Engineer: The target is a nuclease from Saccharibacter floricola.

Target sequence: MQNKPHPLTIIARKYNITMTPHELETILTEIGLSNSALARHVNRSEGNVRQWRKGVSKIPDDVAEWLREYHYFFQKNPPPQRKG

Starting antibody Fv: VH: EVKLVESGGGLVAPGGSLKLSCAASGFTVRLYAMSWVRQTPEKRLEWVAYIMPLEDRAYYPDTVKGRFTISRDNAKNTLYLQMSSLKSEDTAIYYCIRRGRSSAYWGQGTTLTVSS VL: DVLMTQTPLSLPVSLGDQASISCRSSQTLLDKNGYNELEWYLQKPGQSPKLLIYRGSNRASGVPDRFSGSGSGTDFTLKISRVEAEDLGVYYCFQNLKQPPTFGGGTKLEIK

Computed backbone of the complex, before any changes:
């Protein structure tokens, strides 16, 4: 048994891996998107989003890819924090 | 297939203005980080603007801040760079780019020459 | 601004050689999550730049495995194990951790 992640395990995190409900929840919480806002942006129903979050239905690959891209740029460019 | 086609470059006198366009196909411009990068005659690459997905937050280096504005028209699926108070050092090829964490899609560029 | 310094400025090679290009940043490019936000681009003559390597060491889709990126923090290296004619052009490193994103000055890979 390896003590470190195998290089193929790291590679298996490629963009085509099915997004889990946990990853979805983490992204939505961090960026602050509501179910209704996400649904509007990706042209889906709010019911679809609830099913994805519960793990009832698969998160579509195009939605997963887009969320990962947006999350990446959100982390690089967080909204300004204002004290004044 | 992701495709970006820049247009609107040309010859402009110092102090002048020009608006570049980037027609996008194969994706929805509003959903992705988009940017402009220029390449000077000396072959240096310089990031000059980018705009966040979904929102109008935009970022500029100090060299162009206040003179350049990145924007998009979601109905036309088109990215713009409005440039004013142009200087000779703005002479460059301007590339439109869709940014990704593991990809980057570049157009073929449009040339701006600022000369008296 | 983060200064990106590439060496050498010009790298003459024979086809089939190994090539090594260095990029040094004036600030660490290691983010909070342990990723180096360093990219490598190749601009072939008459073309726009194309992404080769992202996050220091990951090959972009379609990039041959003779290209490899390494390094961490402030010192990064792009290696080409066996230079082919299609690899000739100018290589740029690029940081996307600190505002504004900045490019290195380029390294021209050319035939001796």
């Amino acid at each position: 048994m390896q003590n470190k992640p195998h290089p193929l395990t790291i590679i298996a995190r490629k963009y085509n891996i099915t997004m889990t409900p946990h990853e979805l929840e983490t992204i939505l919480t961090e960026i602050g998107l509501s179910n209704s806002a996400l649904a509007r942006h990706v042209n889906r129903s709010e019911g679809n989003v609830r099913q994805w979050r519960k793990g009832v239905s698969k998160i579509p690959d195009d939605v997963a890819e887009w969320l990962r891209e947006y999350h990446y740029f959100f982390q690089k460019n967080p909204p300004p924090q204002r004290k004044g | 297939e992701v495709k970006l086609v820049e247009s609107g470059g040309g010859l402009v006198a110092p102090g002048g203005s020009l608006k570049l366009s980037c027609a996008a196909s194969g994706f929805t411009v509003r959903l992705y980080a988009m940017s402009w990068v220029r390449q000077t005659p000396e072959k240096r690459l310089e990031w000059v603007a980018y705009i966040m997905p979904l929102e109008d937050r935009a970022y500029y280096p100090d060299t162009v801040k206040g003179r350049f504005t990145i924007s998009r028209d979601n109905a036309k699926n088109t990215l713009y760079l409005q440039m004013s108070s142009l200087k000779s050092e703005d002479t460059a090829i301007y590339y439109c780019i869709r940014r990704g964490r593991s990809s980057a899609y570049w157009g073929q560029g449009t040339t701006l020459t600022v000369s008296s | 601004d983060v200064l990106m310094t590439q060496t050498p400025l010009s790298l003459p090679v024979s086809l089939g050689d190994q090539a090594s290009i260095s990029c040094r940043s004036s600030q660490t490019l290691l983010d909070k999550n342990g990723y180096n936000e360093l990219e490598w681009y190749l601009q072939k003559p008459g073309q726009s730049p194309k992404l080769l390597i992202y996050r220091g060491s990951n090959r972009a889709s379609g990039v041959p495995d003779r290209f490899s990126g390494s390094g961490s923090g402030t010192d990064f290296t792009l290696k080409i194990s066996r230079v082919e004619a299609e690899d000739l052009g100018v290589y740029y490193c690029f940081q996307n951790l600190k505002q504004p994103p900045t490019f290195g000055g380029g390294t021209k890979l050319e035939i001796k």

Analyst: Every structure and binding outcome here comes from computation, not experiment.

Engineer: Numbering each chain sequentially, the first step is HC p.Tyr59His, in CDR-H2, where the tyrosine packs against target Asn77. True or false: the variant is predicted to outperform the starting design, our reference.

Analyst: False, they would roughly tie, so the reference stays. Histidine only grazes Asn77, suggesting that this packing contributes little.

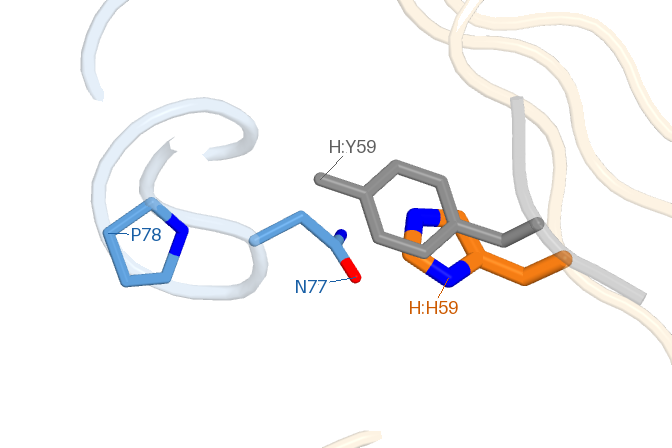
HC p.Tyr59His beside target Asn77 and Pro78, with the old side chain gray, the new one orange and target residues blue. Dashes in these pictures mark polar contacts in a single prediction; the discussion ignores those that don't recur across predictions.

Engineer: In CDR-L3, LC Gln99 hydrogen-bonds to target Asn77. How would you describe the predicted impact of LC p.Gln99Glu?

Analyst: Negligible, most likely, and it is not kept. Glutamate hardly reaches Asn77, so that bond seems dispensable on its own.

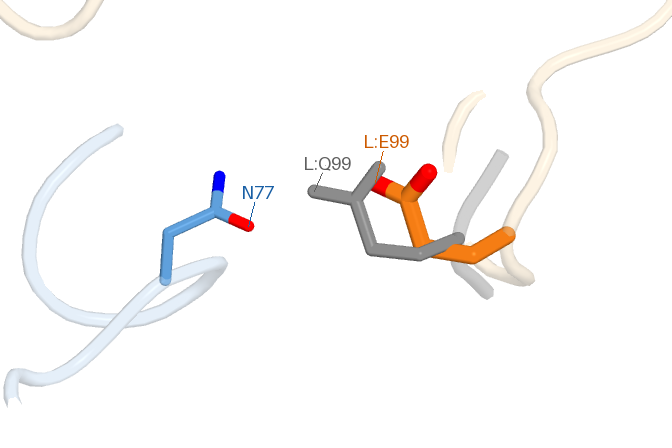
LC p.Gln99Glu beside target Asn77.

Engineer: Next is HC p.Leu31Phe/LC p.Asn33Asp. The CDR-H1 leucine packs on target Trp66 and bonds to it through the backbone; the CDR-L1 asparagine brushes target Gln75. Is predicted binding up, down or flat?

Analyst: Down, so both are dropped. The new residues keep the same contacts, which leaves the decline unexplained.

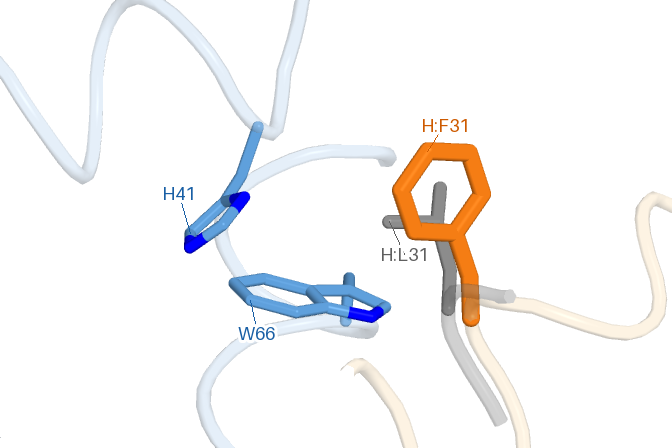
HC p.Leu31Phe beside target His41 and Trp66.

Engineer: In CDR-H3, HC Arg101 hydrogen-bonds to target Tyr15, packs on Tyr15, Arg68 and Tyr72, and makes a backbone bond to Glu69. Framework LC Tyr54 has no stable contact. Tighter or looser after HC p.Arg101Tyr/LC p.Tyr54Asn?

Analyst: Looser, by prediction, and the reference holds. HC Tyr101 only packs on target Glu69 and Tyr72, while LC Asn54 stays uninvolved. LC Glu37 also stops packing on target Tyr72, and LC Gln99 loses its bond. Either substitution could be responsible.

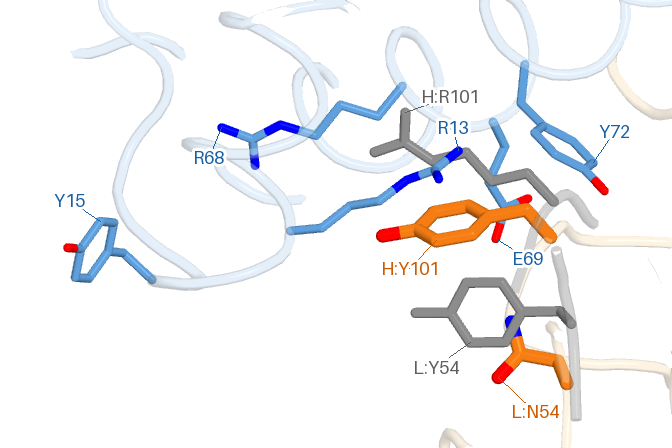
HC p.Arg101Tyr/LC p.Tyr54Asn with target Tyr15, Arg68, Glu69 and Tyr72.

Engineer: HC Leu54, in CDR-H2, rests against target His41, Trp66 and Tyr70, while HC Gly100 skims Glu69, Tyr72 and Phe73. What is the net effect of HC p.Leu54Lys/p.Gly100His?

Analyst: A predicted net loss, so neither stays. The complex cannot be placed reliably. Burying a charge among aromatic rings may be costly, or histidine may crowd the space glycine leaves.

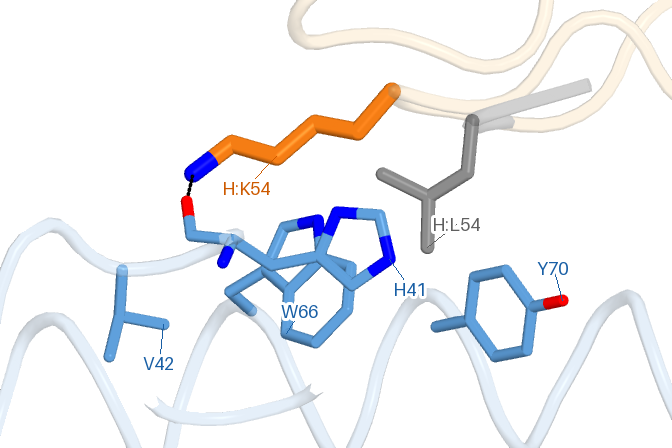
HC p.Leu54Lys beside target His41, Trp66 and Tyr70.

Engineer: HC Arg30, in CDR-H1, hydrogen-bonds to target His41. True or false: HC p.Arg30Asn would beat the reference in modelled binding.

Analyst: False, they would be about level, and arginine stays. The shorter asparagine makes no lasting contact, so the bond is probably peripheral.

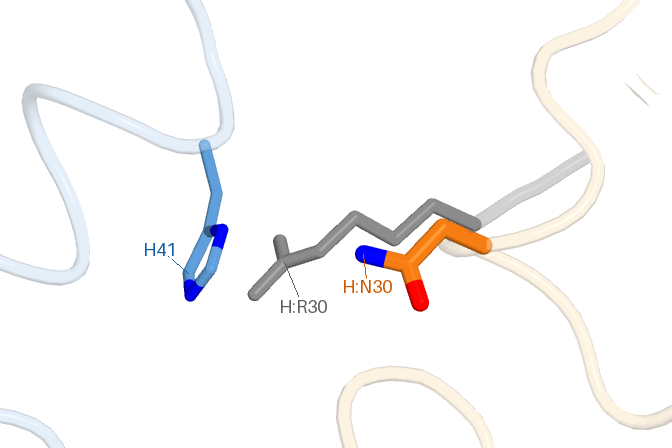
HC p.Arg30Asn beside target His41.

Engineer: HC Pro53, in CDR-H2, packs on target Tyr70, and LC Asn33 brushes Gln75. What impact is expected from HC p.Pro53Arg/LC p.Asn33Ile?

Analyst: Strongly negative, most likely, and both are discarded. No trustworthy binding pose emerges. A long, charged arginine may not fit where compact proline sits, though the isoleucine could contribute.

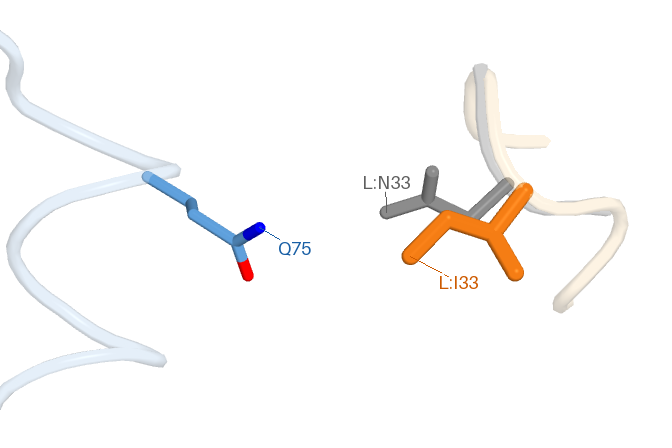
LC p.Asn33Ile near target Gln75, overlaid on the reference pose.

Engineer: HC Ser102 lies against target Tyr15, and LC Arg55, in CDR-L2, against target Tyr72. Up, down or flat for HC p.Ser102Asp/LC p.Arg55Glu?

Analyst: Flat in the predictions, so the reference is unchanged. The aspartate sits near the like charge of target Glu69, the glutamate disengages, and LC Glu37 stops packing on target Lys76. Those changes look unfavorable and don't explain the tie.

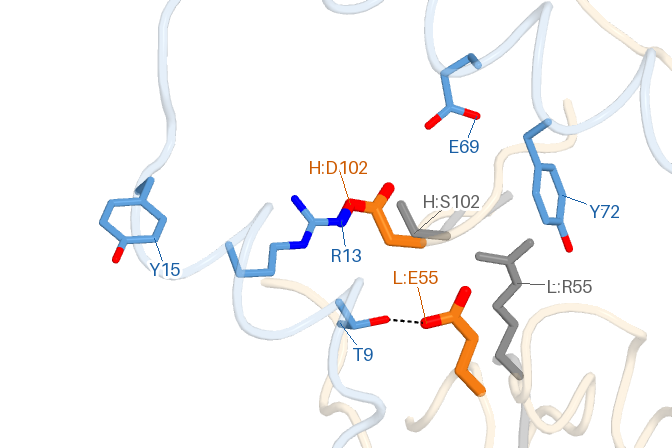
HC p.Ser102Asp/LC p.Arg55Glu with target Tyr15, Glu69 and Tyr72.

Engineer: HC p.Pro53Trp replaces the proline against target Tyr70. Is modelled binding tighter or looser?

Analyst: Looser, so proline stays. Tryptophan reaches target Trp66, Glu69 and Tyr70, while HC Met52 leaves target Asn77 for Tyr70 and Phe74. Proline may hold the loop in a shape that matters more than added contact.

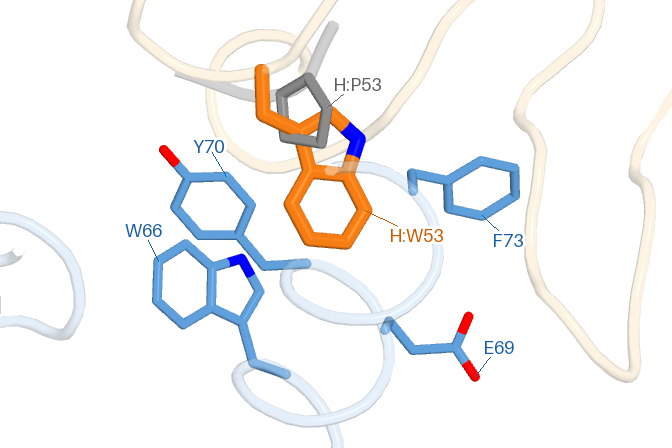
HC p.Pro53Trp among target Trp66, Glu69, Tyr70 and Phe73.

Engineer: HC Tyr50, in CDR-H2, packs on and hydrogen-bonds to target Asn77, and HC Arg101 spans Tyr15, Arg68, Glu69 and Tyr72. What is the net effect of HC p.Tyr50Lys/p.Arg101Thr?

Analyst: A net loss in predicted binding, and both are set aside. The variant's placement is uncertain. Altering two contact sites together may remove too much support.

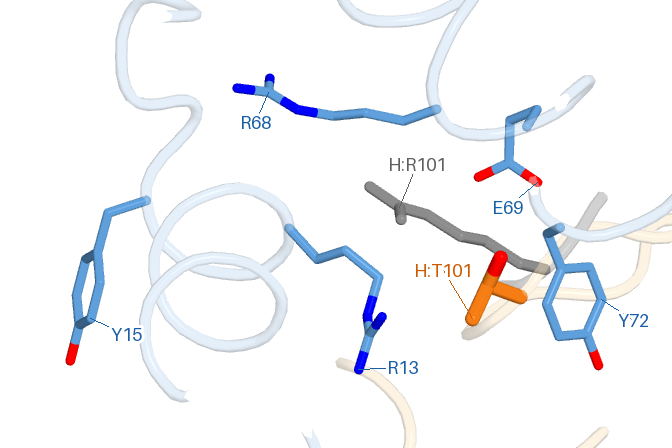
HC p.Arg101Thr with target Tyr15, Arg68, Glu69 and Tyr72.

Engineer: HC p.Arg101Ile changes that same arginine alone. True or false: it is predicted to outperform the reference.

Analyst: True, and it becomes the reference. Isoleucine packs on target Glu69 and Tyr72, although the arginine's hydrogen bonds go and LC Glu37 stops packing on target Lys76. A compact hydrophobic group may suit this helix face. Tyrosine reaches the same residues, so contacts alone don't explain the gain, and both tyrosine and threonine come with second substitutions that cloud the comparison.

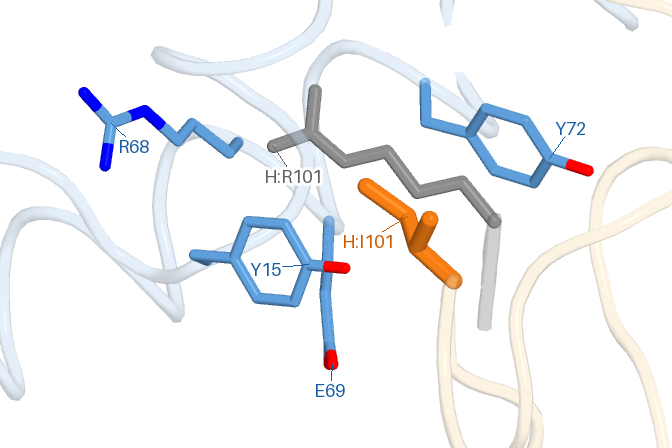
HC p.Arg101Ile with target Tyr15, Arg68, Glu69 and Tyr72.

Engineer: HC Leu54 sits against target His41, Trp66 and Tyr70, and LC Gln99 bonds to Asn77. How would you describe the predicted impact of HC p.Leu54Met/LC p.Gln99Ser?

Analyst: Negative, most likely, so neither is adopted. Methionine keeps leucine's partners, but serine disengages. LC Glu37 loses its salt bridge to target Lys76, and LC Arg55 leaves target Tyr72. A weakened light-chain grip may be the cause.

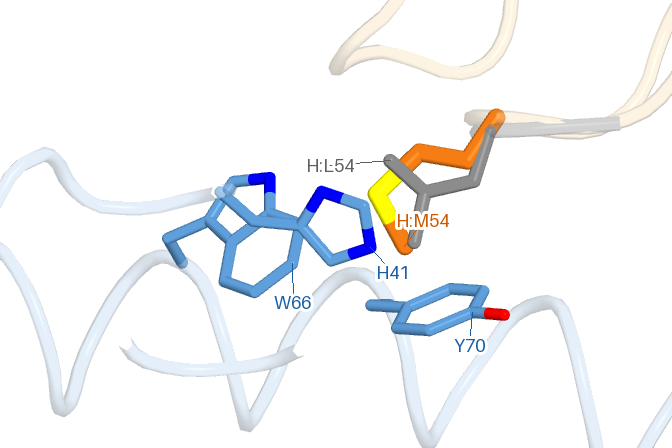
HC p.Leu54Met beside target His41, Trp66 and Tyr70.

Engineer: HC Arg99 packs on target Phe73, and LC Tyr35, in CDR-L1, bonds to the backbone of target Thr9. Up, down or flat for HC p.Arg99Ala/LC p.Tyr35Trp?

Analyst: Flat, as modelled, and the reference stands. Alanine still meets Phe73, while tryptophan makes no persistent contact. HC Glu55 loses its bond to target Tyr70, and the same LC Glu37 and Arg55 contacts go again. Those losses alone may therefore not explain the previous decline.

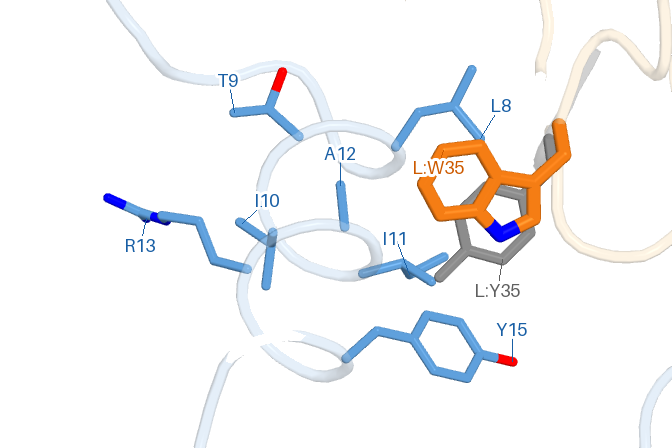
LC p.Tyr35Trp near target Thr9, Ile11 and Tyr15.

Engineer: HC Leu31 contacts target Trp66, and HC Pro53 contacts target Tyr70. Tighter or looser after HC p.Leu31Trp/p.Pro53Val?

Analyst: Looser is the prediction, so both are dropped. The old contacts persist, tryptophan adds target His41, and HC Ile101 gains a backbone bond to target Glu69. However, HC Met52 shifts from target Asn77 to Tyr70, and HC Glu55 and Arg57 lose bonds to target Tyr70 and Pro78, respectively. That again suggests a disturbed CDR-H2, though the substitutions cannot be separated.

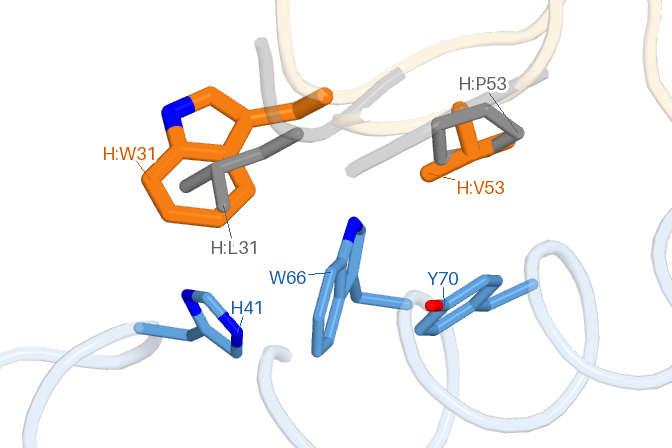
HC p.Leu31Trp/p.Pro53Val with target His41, Trp66 and Tyr70.

Engineer: HC p.Leu54Ile/p.Gly100Phe changes the leucine against target His41, Trp66 and Tyr70, and the glycine grazing Glu69 and Phe73. What is the net effect?

Analyst: A computed net loss, leaving the reference in place. Isoleucine keeps leucine's partners, while phenylalanine packs on Glu69 and HC Ile101 gains a backbone bond there. The contacts show no obvious fault; altered branching or replacing glycine might strain a loop.

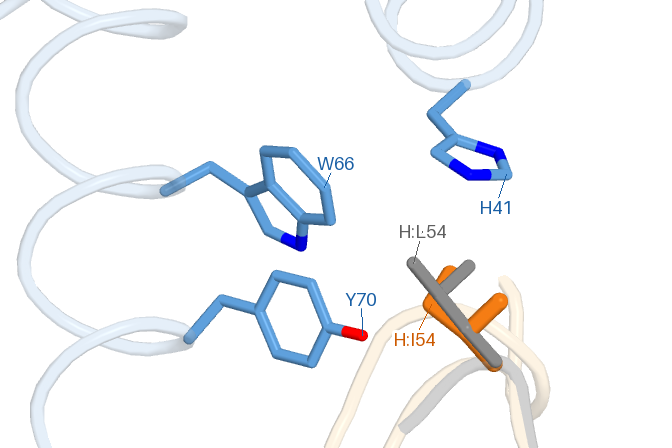
HC p.Leu54Ile beside target His41, Trp66 and Tyr70.

Engineer: HC Leu31 contacts target Trp66, and HC Tyr50 now packs on target Phe73 and Asn77. True or false: HC p.Leu31Val/p.Tyr50Arg is predicted to outperform the reference.

Analyst: False, it would underperform, and it is not kept. Valine preserves the Trp66 contacts. Arginine packs on Phe73 and bonds to Asn77, while LC Gln99 loses its own bond there. An aromatic ring may fit better than a positive charge, but valine could share the blame.

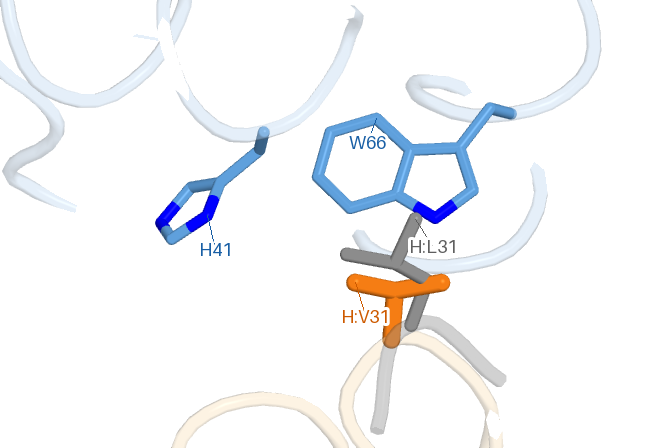
HC p.Leu31Val beside target His41 and Trp66.

Engineer: HC Tyr32, in CDR-H1, packs on target Trp66, and LC Gln99 bonds to Asn77. What impact is expected from HC p.Tyr32Arg/LC p.Gln99Arg?

Analyst: Positive, most likely, and this becomes the reference. HC Arg32 forms salt bridges with target Glu65 and Glu69, while LC Arg99 keeps the Asn77 bond. Charge pairing with that acidic patch is a plausible reason, though neither substitution appears alone.

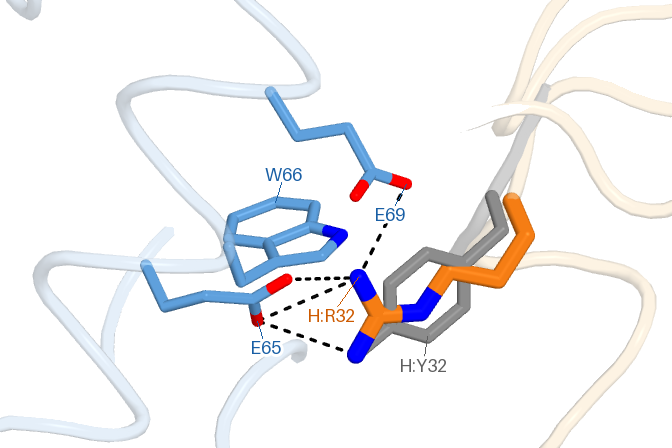
HC p.Tyr32Arg with target Glu65, Trp66 and Glu69.

Engineer: HC Ala33, in CDR-H1, packs on target Phe73, while LC Lys98, in CDR-L3, has no regular contact. Up, down or flat for HC p.Ala33Leu/LC p.Lys98Pro?

Analyst: Up, by prediction, and both carry forward. Leucine still meets Phe73, and proline has no steady partner. Leucine may cover the ring more fully, or proline may stiffen its loop.

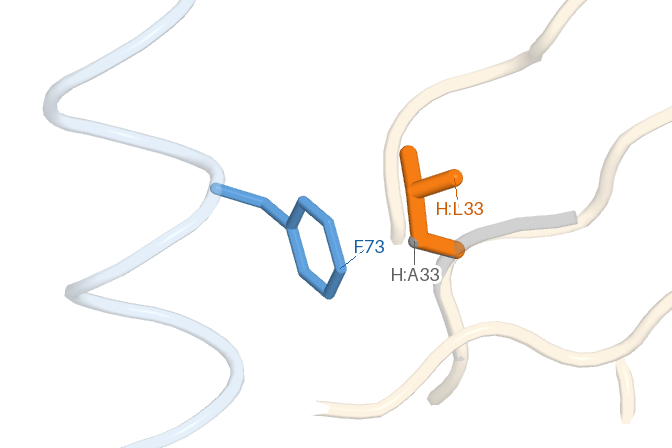
HC p.Ala33Leu beside target Phe73.

Engineer: Which design is best overall?

Analyst: That last one, carrying HC p.Tyr32Arg/p.Ala33Leu/p.Arg101Ile and LC p.Lys98Pro/p.Gln99Arg. Its predicted binding is far better than the start's, and its interface is confidently modelled.

Final sequence: VH: EVKLVESGGGLVAPGGSLKLSCAASGFTVRLRLMSWVRQTPEKRLEWVAYIMPLEDRAYYPDTVKGRFTISRDNAKNTLYLQMSSLKSEDTAIYYCIRRGISSAYWGQGTTLTVSS VL: DVLMTQTPLSLPVSLGDQASISCRSSQTLLDKNGYNELEWYLQKPGQSPKLLIYRGSNRASGVPDRFSGSGSGTDFTLKISRVEAEDLGVYYCFQNLPRPPTFGGGTKLEIK

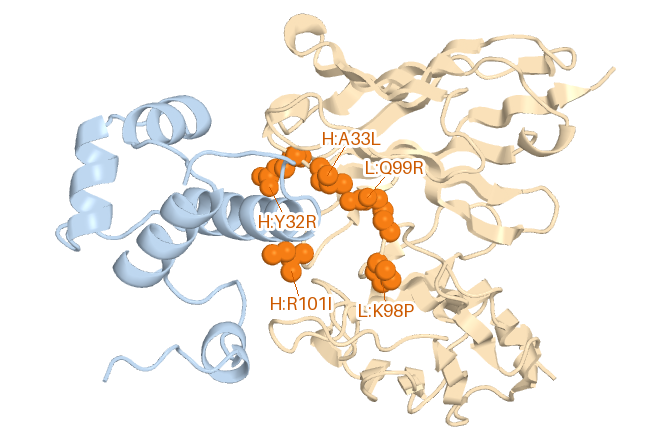
The final complex, with the target pale blue, the binder pale orange and side chains that differ from the start as orange spheres.

Engineer: What does this target want from a binder?

Analyst: The predictions favor hydrophobic side chains of moderate size along its aromatic helix: HC Leu31 on target Trp66, HC Leu33 and Met52 on Phe73, HC Pro53 on Tyr70, HC Leu54 among His41, Trp66 and Tyr70, and HC Ile101 by Arg68, Glu69 and Tyr72. The isoleucine is the only gain traced to a single substitution.

Around that core, they favor matched charges and hydrogen bonds. HC Arg32 pairs with target Glu65 and Glu69, and LC Glu37 with target Lys76. HC Tyr50 and LC Arg99 bond to target Asn77, and HC Arg57 to the backbone of target Asn77 and Pro78. HC positions 30 and 59 seem more forgiving.

The predictions argue against replacing HC Pro53. They also caution against positive charge at HC 50 or 54, bulk at HC 100, and swapping HC Leu31 or Leu54, although that evidence comes only from paired substitutions.